Biochemist: The target is an acylphosphatase-like domain-containing protein from Methanomicrobiales: MKRVKIISKGYVQGVGYREHVRNATFRKNISGYVQYLESDDVEIIAEGQESDLRNFIKEINVSEYPIDVQDMNVTWQEPTGDLKKFEIIRGDKDQELFELIDVAVTRLCRVFENTSMNQEK

The starting binder is a nanobody: QVQLQESGGGLVQAGGSLRLSCTYSGQTENILFMGWFRQAPGKERETVATINTLLNLTQYADAVKGRFTISRDNAKDTVYLEMNSLKPEDTAVYYCASRGIYYPGGRYTNWGQGTQVTVSS

The two are predicted to dock like this:
Amino acid sequence: MKRVKIISKGYVQGVGYREHVRNATFRKNISGYVQYLESDDVEIIAEGQESDLRNFIKEINVSEYPIDVQDMNVTWQEPTGDLKKFEIIRGDKDQELFELIDVAVTRLCRVFENTSMNQEK
Amino acid sequence: QVQLQESGGGLVQAGGSLRLSCTYSGQTENILFMGWFRQAPGKERETVATINTLLNLTQYADAVKGRFTISRDNAKDTVYLEMNSLKPEDTAVYYCASRGIYYPGGRYTNWGQGTQVTVSS
């Protein structure tokens, strides 16, 4: 049992990154949470087997439009054992709904206009 | 760049109506979302309503649903906010803003100067 605190930096808020992080826990028996910070960064706390956590860290270090992780600060910690599943900590209800629609429309626009150009900036 | 200019604010009694207009110009072909935001004294700025250019889907904050309508007129390069059944709580500076397809993240990057709406009881 290991614990890791991860701070992801870059274009990581409002782009579906929290869901990407939760999806990366599938089949890895990882507990913890992901949340937005006021600094435009994303905080991830994860507990599990070290090999699963290392694969998880690799999978969440992603640069696929609209997500662009530009830096990750990884700190290994003593496990608490108090985390039962992996959850997204969400904020204000209206802002969550605006983000959901924004991400869905952005990804749909990419499909219609040019999927080979989805990383254009 | 995109330039935005709001108009239509003013003083109105509770229960009254106003229509805000936002004219946009410049490099507008890449606009994916337009929105109306408001900031009351001593409060953080909040999203009021958004519209996307792909499907013209609209979204509203709970506080204004059923009372406010966002719409877009492409022939006039203008977005509107029709505000009905106004309440003193709607008093704020209202801002028009836009974001493009190529800016990663949900942050609106082009902002108007704002227009004051004051609702008296």

How does it sit?

Structural biologist: Every structure and binding effect here is a computed prediction, not a measurement. Numbering each chain sequentially, the nanobody lies along the target helix spanning K93 to E113. Binder L32 and F33 in CDR1, with T50, N52, L54 and Q59 in CDR2, cover a largely hydrophobic stripe including target F98, V105, C109 and F112. Binder D62 and R99 form salt bridges with target K93 and D102, respectively, and CDR3 reaches target loop residues Y11 and Y65.

Biochemist: What does the substitution L57F do in CDR2?

Structural biologist: Predicted binding is weaker. Binder L57 only grazes target V105, and the phenylalanine candidate has no reliable pose, so the contacts leave the cause unclear.

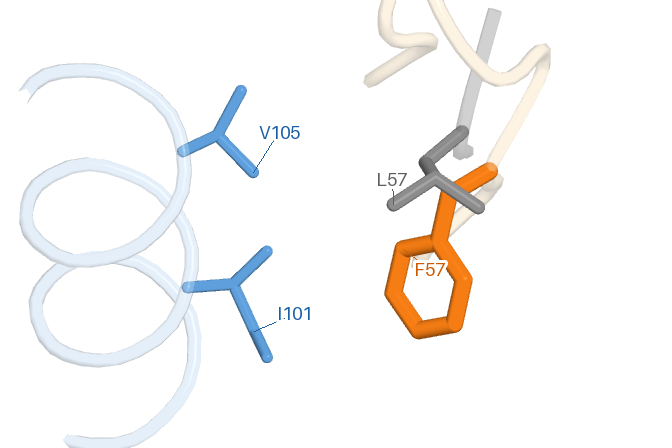
L57F near target I101 and V105, with the old side chain gray, the new one orange and target residues blue. The close-ups each come from a single predicted structure, whose polar contacts are dashed; the text goes by what most predictions agree on, which may be fewer bonds.

Biochemist: And G106L, in CDR3?

Structural biologist: It scores above the start and becomes the parent sequence, the basis for further substitutions. Glycine merely brushes target G14 and D102, whereas leucine rests against target V15, D102 and V103. It probably fills space between the target's loop and helix.

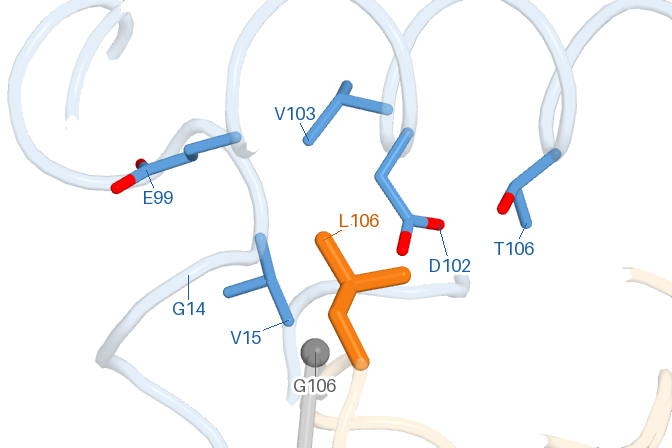
G106L among target G14, V15, E99, D102, V103 and T106.

Biochemist: How about R99N, also in CDR3?

Structural biologist: Predicted binding is much weaker. Arginine makes a salt bridge with target D102 and a hydrogen bond to target T106. Shorter, neutral asparagine probably cannot replace these, and the candidate's placement is uncertain.

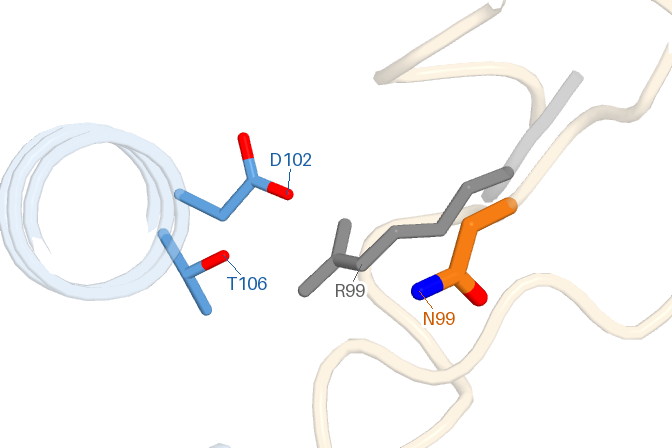
R99N beside target D102 and T106.

Biochemist: What happens with F33N in CDR1?

Structural biologist: This is expected to be a far weaker binder. The ring lies against target D102 and V105, while asparagine yields no dependable pose. A small polar group likely sacrifices useful buried surface.

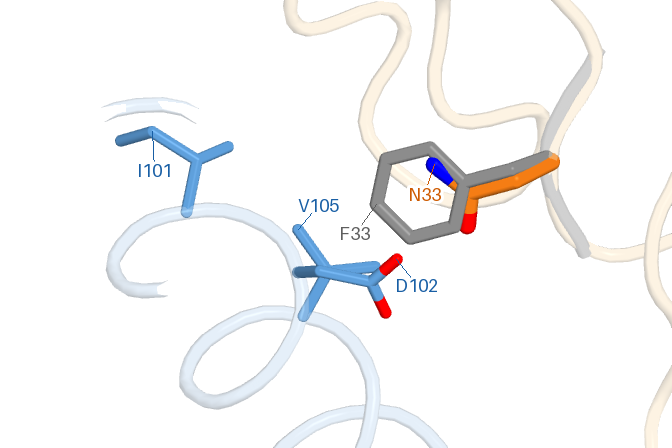
F33N overlaid on the parent's pose, with target I101, D102 and V105.

Biochemist: What about L106Y?

Structural biologist: It scores far below the parent sequence. Leucine nestles against target V15, D102 and V103, but the tyrosine candidate cannot be placed confidently. That space may suit an aliphatic group better than a long, rigid ring bearing a hydroxyl.

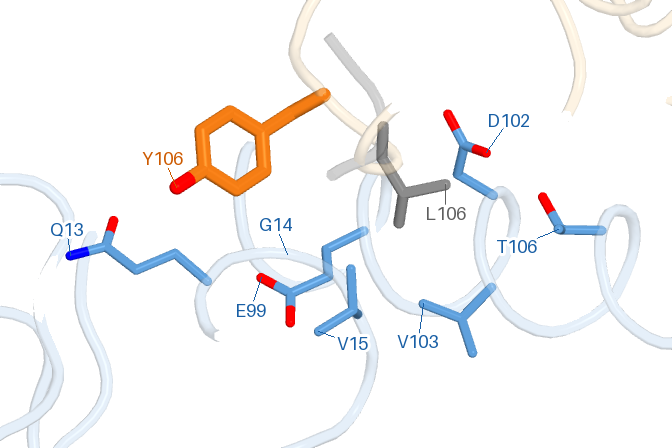
L106Y overlaid on the parent's pose, with target residues including V15, D102 and V103.

Biochemist: And next door, R107Y?

Structural biologist: Predicted binding falls sharply. Binder R107 forms a salt bridge with D40 on a target strand, and no trustworthy pose emerges with tyrosine. Losing the positive charge is a plausible cause.

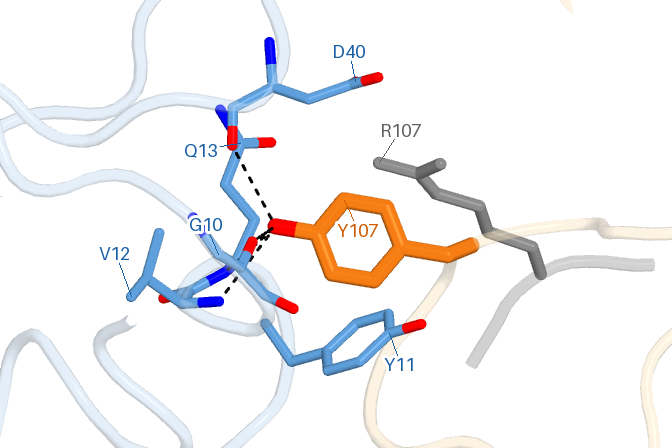
R107Y near target G10, Y11, V12, Q13 and D40.

Biochemist: Back in CDR2, how does L55F fare?

Structural biologist: Predicted binding is stronger, and F55 joins L106 in the parent sequence. Leucine scarcely reaches target L108, while phenylalanine meets both L108 and F112, probably covering this hydrophobic patch more fully. Elsewhere, binder A61 gains contact with target F98, and binder L54 gives up target L108.

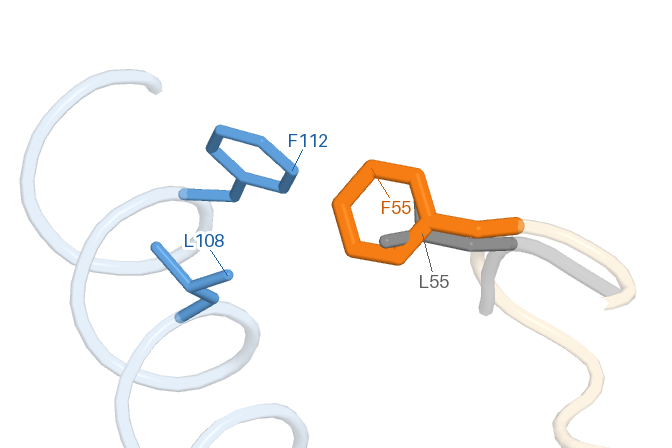
L55F beside target L108 and F112.

Biochemist: What does the neighboring L54A do?

Structural biologist: It scores below the parent sequence. Leucine contacts target V105, C109 and F112, whereas alanine just skims C109, suggesting that a methyl group leaves the site underfilled. Binder A61 also loses target F98.

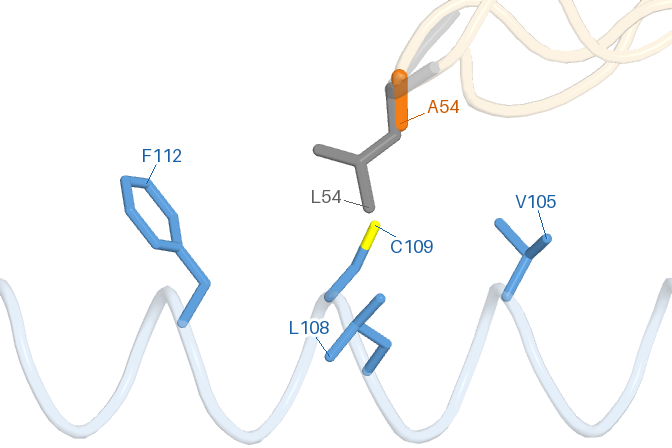
L54A with target V105, L108, C109 and F112.

Biochemist: And Y102E in CDR3?

Structural biologist: That candidate is expected to be a much weaker binder. Tyrosine lies against target Y65, R110 and E113 and hydrogen bonds to E113. Glutamate holds no persistent contact, perhaps because E113 repels it. Binder A61 also loses target F98, and binder Y103 loses its backbone hydrogen bond to target Y65.

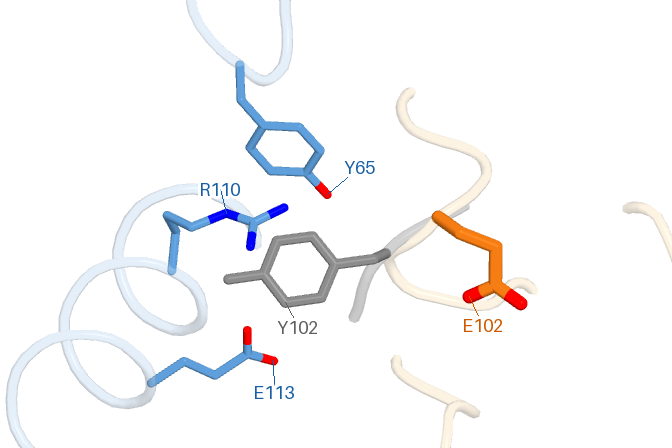
Y102E near target Y65, R110 and E113.

Biochemist: How does L54W compare?

Structural biologist: Predicted binding is weaker. Tryptophan keeps leucine's contacts with target C109 and F112 but loses V105. Binder F55 gains target V105 and binder Q59 gains target L97, yet binder L32 loses target V105, and binder F33 and L57 lose target I101. The bulky ring seems to shift the fit along the helix.

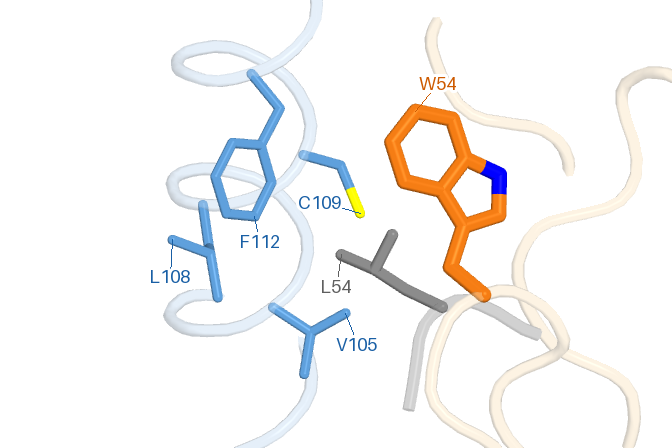
L54W with target V105, L108, C109 and F112.

Biochemist: What about Y103S in CDR3?

Structural biologist: It scores above the parent sequence and is carried forward. Both residues make a backbone hydrogen bond to target Y65, and binder A61 loses target F98, so the contacts do not explain the gain.

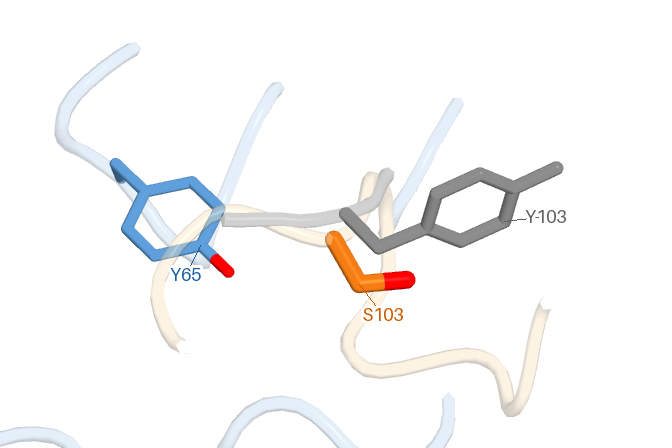
Y103S beside target Y65.

Biochemist: And G100N, in the same loop?

Structural biologist: Predicted binding is essentially unchanged, so G100 stays. Neither residue touches the target consistently. The salt bridge between binder D62 and target K93 disappears without an evident net cost.

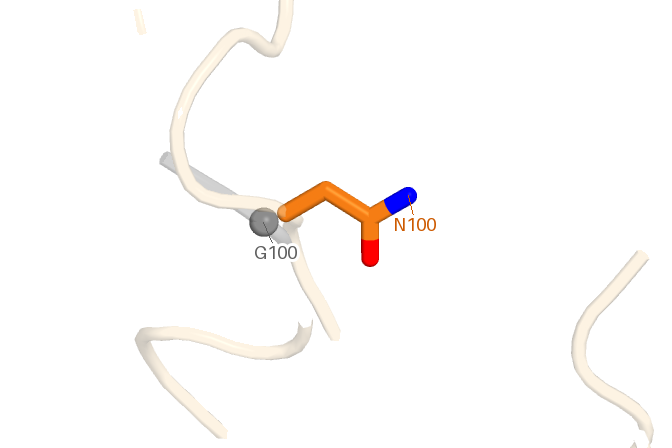
G100N, with no target residue near enough to draw.

Biochemist: What does S103I do?

Structural biologist: It scores far below the parent sequence. Serine makes the backbone hydrogen bond to target Y65, while isoleucine leaves the pose unresolved. Since the larger tyrosine also makes that bond, size alone is an unlikely cause. Isoleucine's branching next to the backbone may disturb the loop's shape.

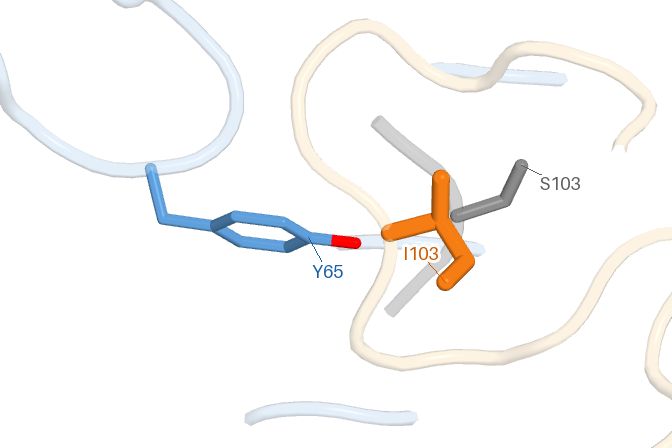
S103I beside target Y65.

Biochemist: How about Y102K?

Structural biologist: It scores about level with the parent sequence, which keeps Y102. Tyrosine's packing against target Y65 and R110 and its hydrogen bond to E113 give way to a glancing touch on Y65. Those contacts therefore look dispensable, and glutamate's penalty may owe more to its negative charge.

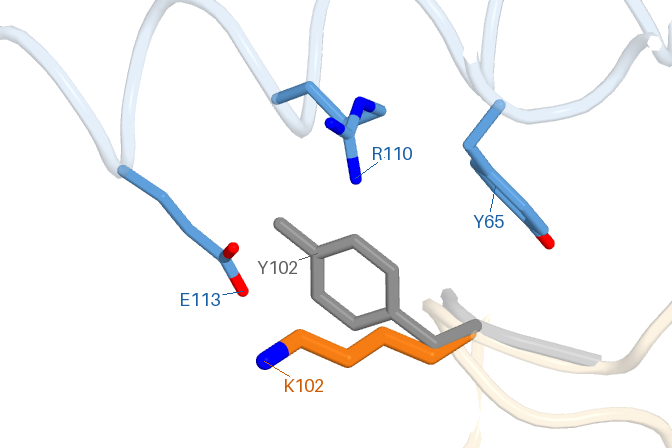
Y102K near target Y65, R110 and E113.

Biochemist: What happens with R99G?

Structural biologist: Predicted binding is far weaker. Glycine has no side chain to replace arginine's bonds to target D102 and T106, and no convincing pose results. As with asparagine, this points to a need for reach and positive charge.

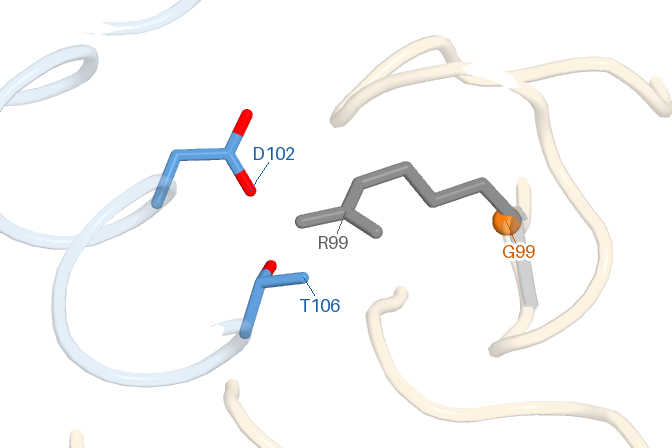
R99G overlaid on the parent's pose, with target D102 and T106.

Biochemist: And L57I?

Structural biologist: It is expected to bind about equally well, and L57 stays. Leucine now rests against target I101, while isoleucine lightly touches target I101 and V105. The site appears to accept either isomer more readily than phenylalanine.

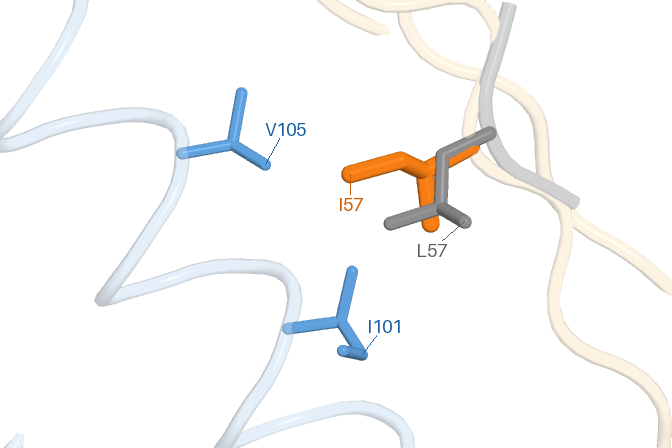
L57I near target I101 and V105.

Biochemist: What does T50E do in CDR2?

Structural biologist: Predicted binding is much weaker. Threonine sits against target F98, and the glutamate candidate has no reliable placement. Burying a negative charge against that ring is probably costly.

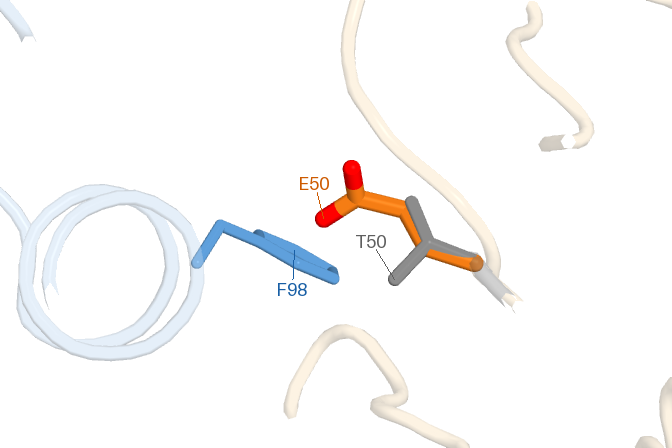
T50E overlaid on the parent's pose, with target F98.

Biochemist: Which design comes out best overall?

Structural biologist: The one carrying L55F/Y103S/G106L, which scores far above the start and has a confidently predicted interface: QVQLQESGGGLVQAGGSLRLSCTYSGQTENILFMGWFRQAPGKERETVATINTLFNLTQYADAVKGRFTISRDNAKDTVYLEMNSLKPEDTAVYYCASRGIYSPGLRYTNWGQGTQVTVSS

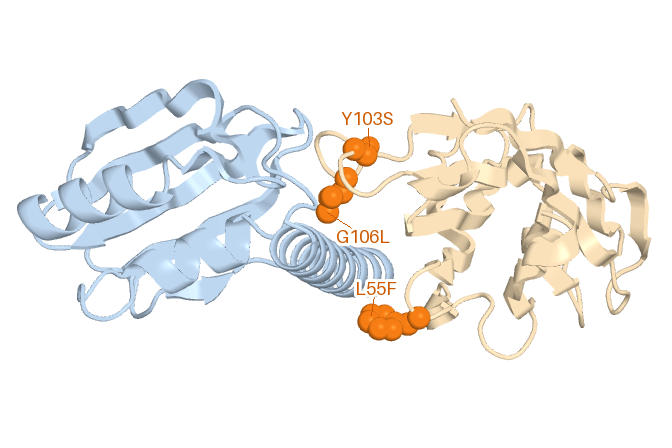
The whole final complex, with the target pale blue, the binder pale orange and the side chains of L55F/Y103S/G106L as orange spheres.

Biochemist: So what does this target want from a binder?

Structural biologist: The predictions favor closely fitted hydrophobic cover along its helix: binder F33 against target V105, a small uncharged T50 against target F98, and an aromatic F55 over target L108 and F112. Size matters, since leucine is favored over alanine and tryptophan at binder position 54, and over glycine and tyrosine at 106. Binder position 57 accepts leucine or isoleucine.

In CDR3, they favor arginine at 99, paired with target D102, and serine at 103, whose backbone bond reaches target Y65. Arginine is also preferred to tyrosine at binder position 107, although in the final model it rests on target Y11 instead of pairing with D40. Binder position 102 tolerates tyrosine or lysine.

On the binder, the predictions argue against removing either arginine, and against glutamate at 50 or 102, asparagine at 33, isoleucine at 103, and bulky rings at 54, 57 or 106.